The target is a bacterial SCP2 domain-containing protein.

Target sequence: MRVAVFPSDEWLRIYRDRINGSHEYREAALQWEGGIAFVFEAEPNKGVPDDLWAWMDLWHGECRDAHMIEPDGGAAAPYVIRAPYTRWKDVLHGDLDPVKGMMQGKLKLQGDLPTIIRYVRAANELVHLTMTVPTEFLDEAYAR

Starting binder sequence: DKKEELKKKFQKIFKELENGGEESFERVKEAFESLMKEGMEVFDDDDSFYDFFLEVLKEFVKKN

A model of the two together, with the target as the first chain:
């Protein structure tokens, strides 16, 4: 089984394939319009010396594109979610609920929380699908 | 009690957010934001309210 480093272009390509294969996501997100930029804020002691940005073009139940981007490419996205890299690991491990994290400020949302809640079923499926990607975490790959 | 009243209000809001049309969405957003402020005042601290909110949301998702 091939593993991909989280976060990376390869990880996002696999994740995109998982999303596009999910009937549950397609139904729950059918009306969703808006790309999301994800920021993995720097933690130099974990092999993340600078902020990393990812883009996901989510539109009407599909992920039309997903890749790592330069920061200036994502700043105008309708939704931007920022957190330290290790907090994103917590999300992928199921240790941090993203909606709760947003309310607590552990995940910093630039966007519209009521709209996120409207699509909570889609958000739940997106989190579930991250757990289906064969993953090596960047800080663990770096520490080798 | 205040928490049970709040739970019923959130259940109604979640239903309206999920099932409402675009024409009502802005009104429901305003109601949601107002209810969030009301909920913050019912609980002694924010994390207790956020746990309550999440449990009500999870129940809503499970029932539908």
């Amino acid at each position: 089984m091939r593993v991909a480093v989280f976060p990376s272009d390869e990880w996002l390509r696999i994740y995109r394939d998982r999303i596009n294969g999910s009937h549950e996501y397609r139904e729950a997100a059918l009306q969703w319009e808006g790309g999301i930029a994800f920021v993995f804020e720097a933690e130099p002691n974990k092999g993340v010396p600078d902020d990393l940005w990812a883009w996901m073009d989510l539109w009407h139940g599909e992920c039309r594109d997903a890749h790592m981007i330069e920061p200036d490419g994502g700043a105008a996205a309708p939704y931007v979610i920022r957190a330290p890299y290790t907090r994103w690991k917590d999300v992928l491990h199921g240790d941090l609920d993203p909606v709760k994290g947003m309310m607590q400020g552990k995940l910093k949302l630039q966007g519209d929380l009521p709209t996120i809640i409207r699509y909570v079923r889609a958000a739940n499926e997106l989190v579930h699908l991250t757990m289906t990607v064969p993953t090596e975490f960047l800080d663990e790959a770096y520490a080798r | 009690d205040k928490k049970e009243e709040l739970k019923k209000k959130f259940q109604k809001i979640f239903k309206e957010l999920e099932n409402g049309g675009e024409e009502s969405f802005e009104r429901v957003k305003e109601a949601f934001e107002s209810l969030m402020k009301e909920g913050m005042e019912v609980f002694d601290d924010d994390d207790s309210f956020y746990d309550f909110f999440l449990e009500v949301l999870k129940e809503f998702v499970k029932k539908n």

All structures and binding outcomes here are computed predictions, not laboratory measurements.

Is predicted binding impaired by changing the binder's leucine 54 to phenylalanine and leucine 57 to lysine?

Result: Yes, severely. In the starting design, these third-helix leucines rest against the target, Leu54 on Asp97 and Lys100, and Leu57 on Ile117 and Val120. The candidate cannot be placed reliably. A charge on that hydrophobic pair is a likely cause, though the replacements are not tested separately.

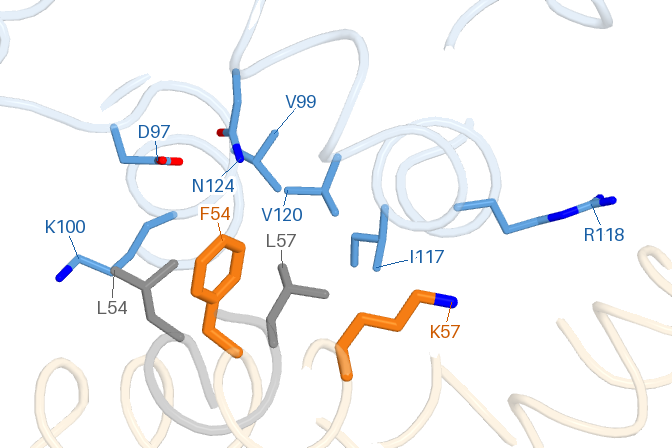
Leucine 57 to lysine and leucine 54 to phenylalanine near target Asp97, Lys100, Ile117 and Val120, with old side chains gray, new ones orange and target residues blue. These views use one predicted model apiece and draw its polar contacts as dashes; the discussion ignores those that don't recur across predictions.

Would dropping the candidate with leucine 17 to arginine, lysine 29 to leucine and glutamate 33 to isoleucine mean missing a better binder?

Result: No, drop it; predicted binding declines sharply. Binder Leu17 lies against target Ile117 and Arg118, Lys29 forms a salt bridge with target Asp112, and Glu33 only grazes target Pro114. No dependable bound structure emerges, perhaps because the candidate gives up that bridge and brings a positive charge toward Arg118.

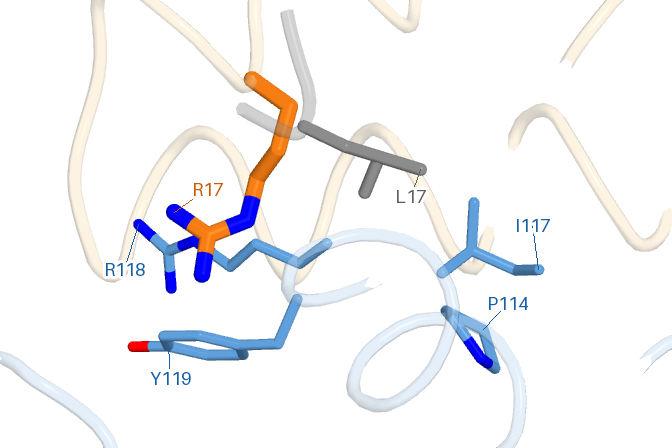
Leucine 17 to arginine, overlaid on the earlier pose beside target Pro114, Ile117 and Arg118.

Phenylalanine 25 to leucine, phenylalanine 53 to valine and leucine 54 to histidine: keep or toss?

Result: Keep; predicted binding improves, and this becomes the working design. His54 still lies against target Asp97 and Lys100 and adds a hydrogen bond to Asp97, plausibly suiting this charged patch. The smaller Leu25 loosens contact with target Thr115 and Arg118, while Val53 holds target Met103 but leaves Ile117.

Elsewhere, binder Lys29 gains packing against target Asp112 and a hydrogen bond to Thr115. Binder Asp47 and Tyr50 lose their hydrogen bonds to the target, and Leu57 leaves target Ile117. No single replacement can take the credit.

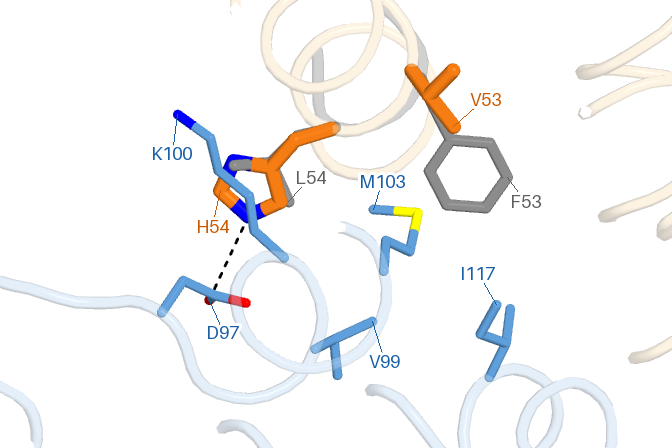
Leucine 54 to histidine and phenylalanine 53 to valine near target Asp97, Lys100, Met103 and Ile117.

Where does the candidate with glutamate 22 to serine and histidine 54 to lysine land relative to the working design?

Result: Far below it in predicted binding. Binder Glu22, in a loop, pairs with target Arg118, and His54 bonds to target Asp97. The candidate has no trustworthy placement. It removes the charge facing Arg118, and its new lysine may be repelled by target Lys100.

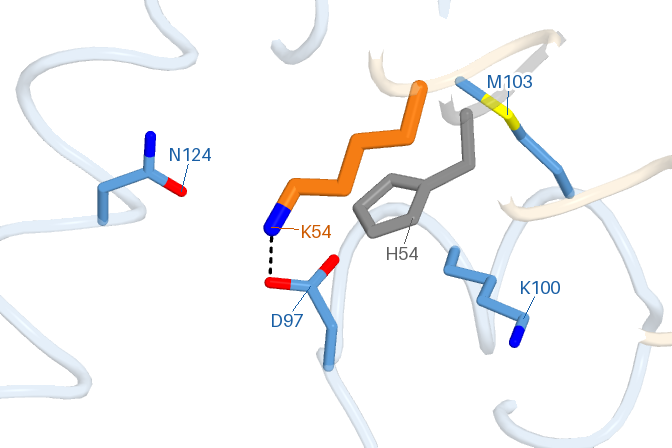
Histidine 54 to lysine near target Asp97 and Lys100.

If leucine 17 to tyrosine, glutamate 22 to aspartate and leucine 25 to glutamate were the only differences from the working design, would binding remain the same?

Result: No, it is predicted to decrease greatly. Binder Leu17 fits against target Pro114, Ile117 and Arg118, with Glu22 bridging to that arginine and Leu25 brushing it. The new contacts are uncertain. Tyrosine may be too bulky, aspartate too short, or glutamate too polar for its surroundings.

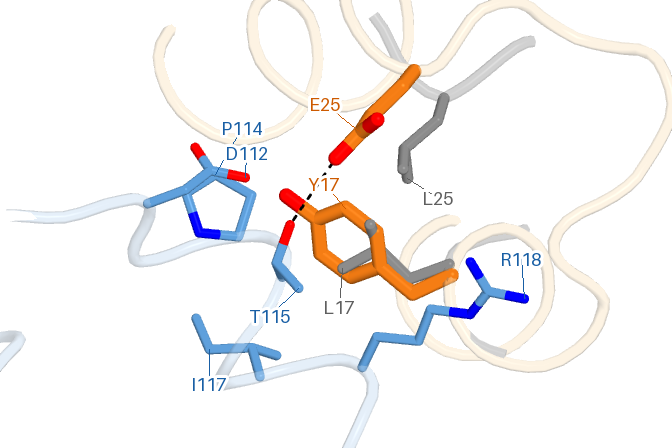
Leucine 17 to tyrosine and leucine 25 to glutamate near target Pro114, Thr115, Ile117 and Arg118.

Is binding impaired by tyrosine 50 to tryptophan, histidine 54 to arginine and leucine 57 to glycine?

Result: Yes, heavily, in the prediction. Binder Tyr50 covers target Met103 and Gln104, His54 meets target Asp97 and Lys100, and Leu57 touches target Val120. The candidate finds no convincing fit. Glycine removes a hydrophobic side chain and may weaken the helix, while the larger residues may crowd the interface.

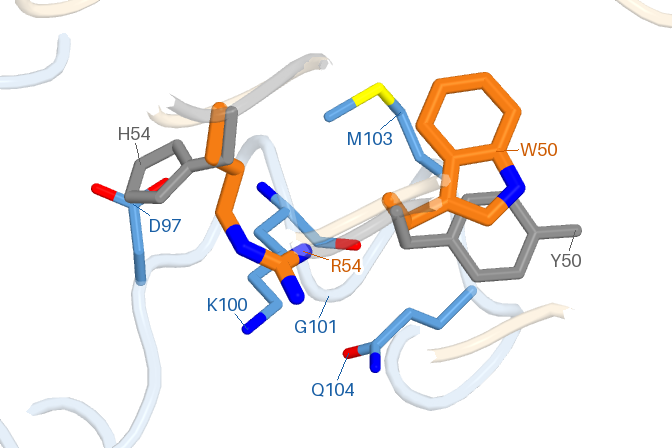
Histidine 54 to arginine and tyrosine 50 to tryptophan, overlaid on the earlier pose near target Asp97, Lys100, Met103 and Gln104.

Would passing over glutamate 22 to glycine with histidine 54 to phenylalanine mean missing a better binder?

Result: No, predicted binding is about the same, so the working design stands. Gly22 gives up the salt bridge to target Arg118. Phe54 keeps the packing against target Asp97 and Lys100 without the hydrogen bond. Neither polar link seems essential, although other contacts also shift, with binder Leu57 regaining target Ile117. Tolerance of Phe54 points to Lys57 as the first candidate's main problem.

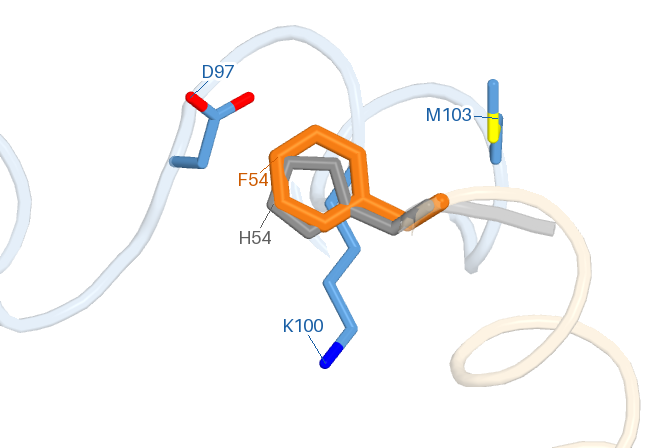
Histidine 54 to phenylalanine near target Asp97, Lys100 and Met103.

Glycine 20 to lysine and glutamate 22 to glycine: keep or toss?

Result: Keep; predicted binding improves, and both replacements join the working design. Lys20 makes the same backbone hydrogen bond to target Arg118 as the glycine it replaces, while Gly22 loses the salt bridge. These contacts do not explain the gain. Moving the flexible glycine along the loop might favor a more suitable shape.

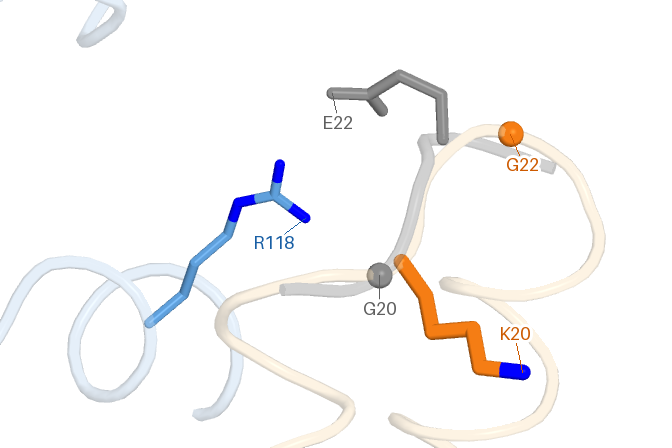
Glycine 20 to lysine and glutamate 22 to glycine beside target Arg118.

Where does lysine 8 to alanine with tyrosine 50 to leucine land relative to the working design?

Result: Far below it, as modelled. Binder position 8 has no lasting target contact either way. Leu50 still meets target Met103 and Gln104, but binder Met36 loses Met103, and Lys20 loses its bond to target Arg118. The broad tyrosine ring may seat the binder in a way leucine cannot.

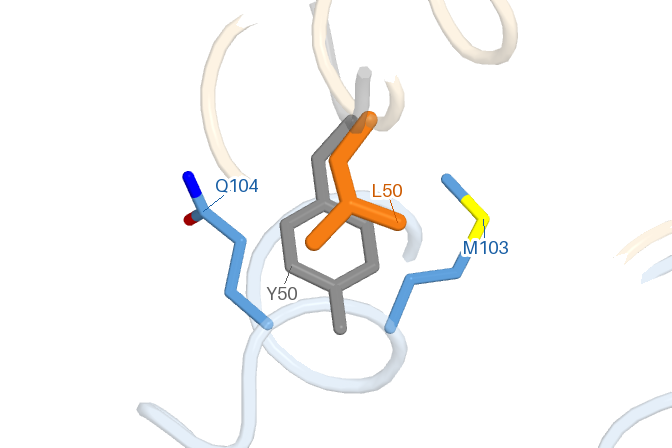
Tyrosine 50 to leucine beside target Met103 and Gln104.

With only phenylalanine 14 to tyrosine, leucine 25 to isoleucine and aspartate 51 to asparagine, would binding remain the same?

Result: No, computed binding drops steeply. In the working design, Phe14 rests on target Ile117, Leu25 leans on target Arg118, and Asp51 forms a salt bridge with target Lys100. The candidate's placement is unreliable. Though conservative on paper, the replacements add a hydroxyl at a hydrophobic contact, move a branch and remove a charge, and any of these could matter.

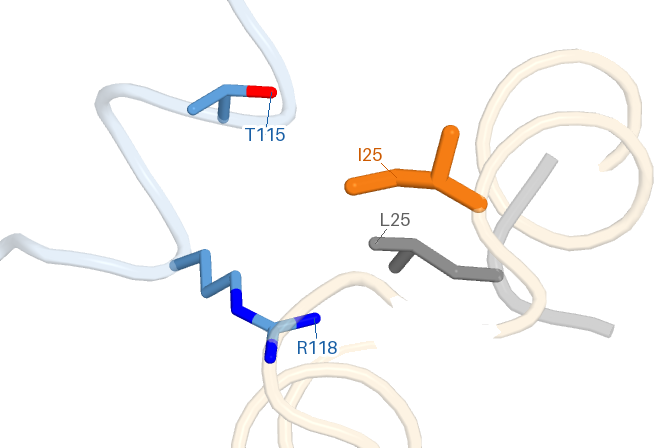
Leucine 25 to isoleucine, overlaid on the earlier pose beside target Thr115 and Arg118.

Is binding impaired by tyrosine 50 to glutamine, leucine 57 to isoleucine and asparagine 64 to proline?

Result: Yes, the predicted loss is large. Binder Tyr50 covers target Met103 and Gln104, Leu57 sits on target Ile117 and Val120, and the terminal Asn64 hardly reaches target Arg121. With no clear bound arrangement, the missing ring is one suspect and isoleucine's different shape another.

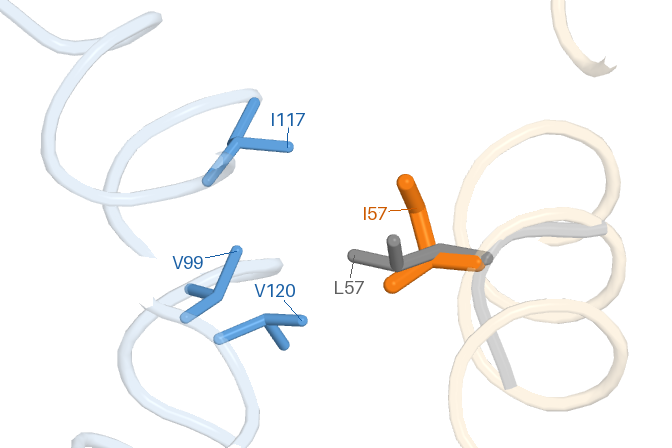
Leucine 57 to isoleucine, overlaid on the earlier pose near target Val99, Ile117 and Val120.

Would dropping aspartate 46 to glutamate with tyrosine 50 to leucine mean missing a better binder?

Result: No, drop it; predicted binding is far weaker. Neither acid at binder position 46 steadily touches the target. Leu50 again retains target Met103 and Gln104, and binder Met36 again loses Met103. The same loss with a different accompanying replacement strengthens the case that Tyr50 matters.

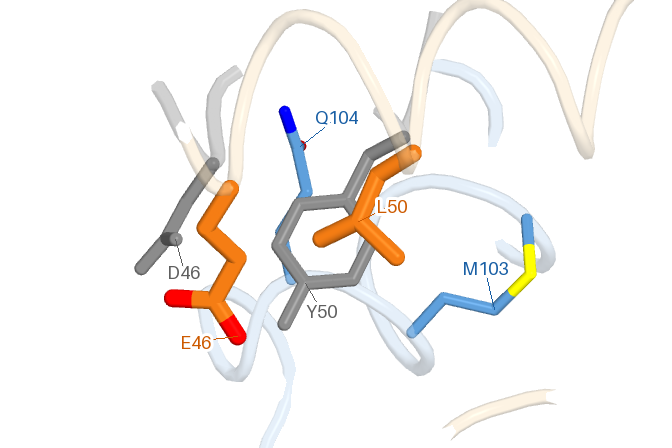
Tyrosine 50 to leucine and aspartate 46 to glutamate, with target Met103 and Gln104.

Glutamate 4 to alanine and serine 48 to aspartate: keep or toss?

Result: Either; predicted binding is essentially unaffected, and the working design stays as it is. Neither binder position holds a target contact before or after, which probably explains the tolerance.

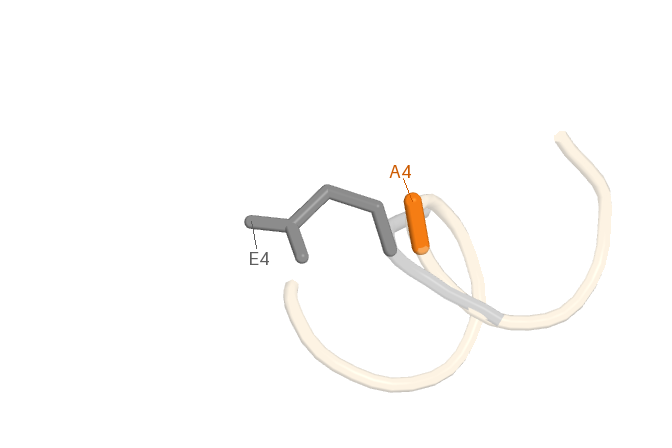
Glutamate 4 to alanine, with no target residue near enough to draw.

Where does aspartate 1 to methionine with histidine 54 to valine land relative to the working design?

Result: On par in the prediction, and it is not carried forward. Binder position 1 makes no stable contact. Val54 keeps target Lys100 but loses Asp97, and binder Leu17 leaves target Pro114. In possible compensation, Asp47 gains a hydrogen bond to target Gln104 and Tyr50 reaches target Lys100.

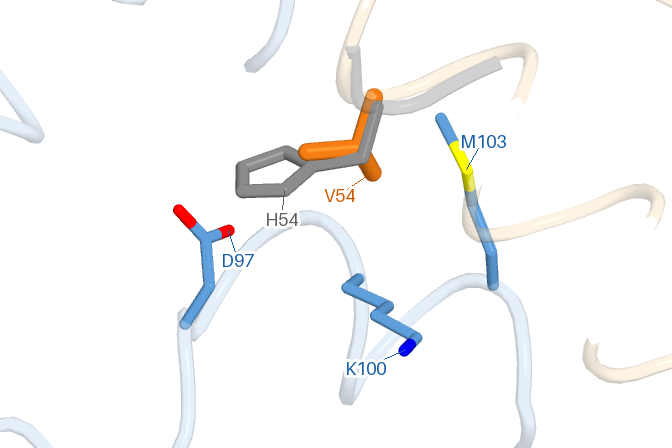
Histidine 54 to valine near target Asp97, Lys100 and Met103.

If tyrosine 50 to leucine and leucine 57 to alanine were the only differences, would binding remain the same?

Result: No, it is expected to fall a long way. The candidate shrinks both the side chain covering target Met103 and Gln104 and the one covering Ile117 and Val120, and it cannot be positioned with confidence. The third helix probably offers too little hydrophobic surface.

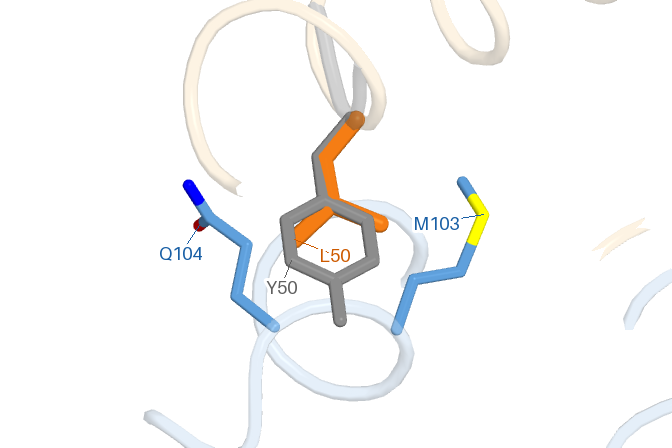
Tyrosine 50 to leucine, overlaid on the earlier pose beside target Met103 and Gln104.

Is binding impaired by leucine 17 to lysine and phenylalanine 32 to aspartate?

Result: Yes, modelled binding is far worse. Binder Leu17 and Phe32 both press against target Pro114 and Ile117, and no reliable complex emerges without them. Burying charges against these nonpolar residues is probably costly.

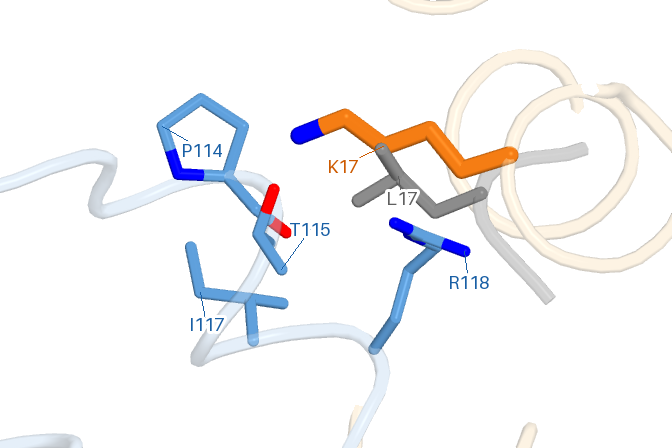
Leucine 17 to lysine near target Pro114, Ile117 and Arg118.

Would leaving out leucine 17 to phenylalanine with tyrosine 50 to leucine mean missing a better binder?

Result: No, predicted binding declines greatly. The replacements alter contacts around target Ile117 and Met103, and the new arrangement is uncertain. Phe17 may be too large, but Leu50 already accompanies large losses, so this says little about phenylalanine alone.

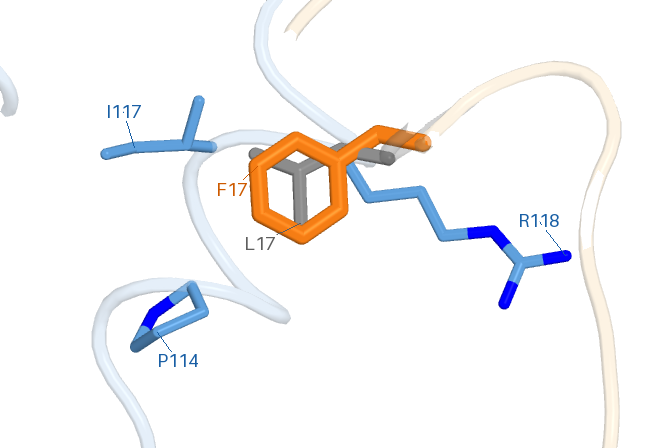
Leucine 17 to phenylalanine near target Pro114, Ile117 and Arg118.

Glutamate 18 to glutamine and lysine 20 to glutamate: keep or toss?

Result: Either; predicted binding is about the same, and neither replacement is adopted. Gln18 loses the salt bridge to target Arg121 and only skims it and Arg118, while binder Asn64 gains a backbone hydrogen bond to Arg121. Glu20 preserves the bond to Arg118 despite the reversed charge, as suits a contact made through the backbone.

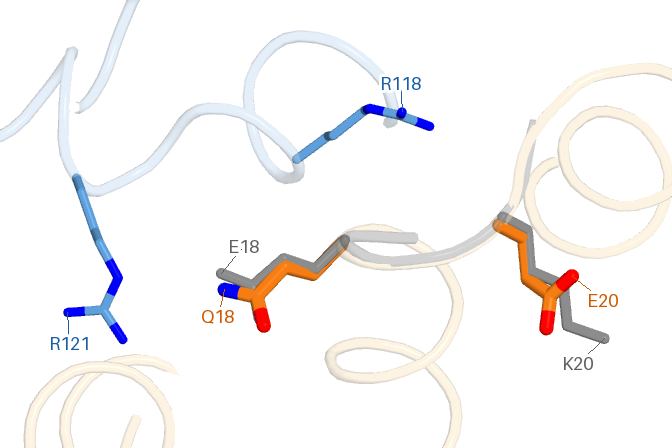
Glutamate 18 to glutamine and lysine 20 to glutamate beside target Arg118 and Arg121.

The best design overall is predicted to bind far better than the start, with a confidently modelled interface. It carries glycine 20 to lysine, glutamate 22 to glycine, phenylalanine 25 to leucine, phenylalanine 53 to valine and leucine 54 to histidine.

Final binder sequence: DKKEELKKKFQKIFKELENKGGESLERVKEAFESLMKEGMEVFDDDDSFYDFVHEVLKEFVKKN

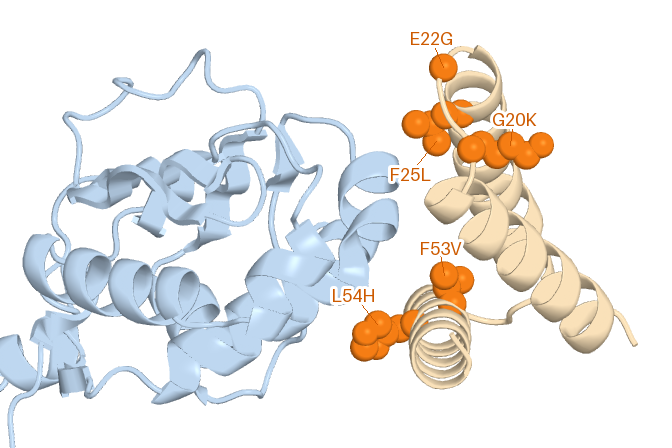
The whole final complex, with the target pale blue, the binder pale orange and side chains that differ from the start as orange spheres.

The predictions favor a binder that covers target Met103, Pro114, Ile117 and Val120 with well-fitted hydrophobic side chains. Binder Phe14, Leu17, Phe32, Tyr50 and Leu57 form this surface, supported by Met36, Val53 and Val61. The evidence is strongest for tyrosine at 50 and also favors leucine at 17 and 57, although every candidate combines replacements.

Around that surface, the favored design pairs binder Lys29 with target Asp112 and binder Asp51 with target Lys100, while the bridge from binder Glu18 to target Arg121 appears dispensable. Binder position 54 accepts histidine, phenylalanine or valine. The smaller Leu25 and Val53 accompany a predicted gain, as does a loop with Lys20 and Gly22 that holds target Arg118 through its backbone.

The predictions disfavor candidates with charges at binder positions 17, 32 or 57, lysine or arginine at 54, or smaller side chains at 50 and 57.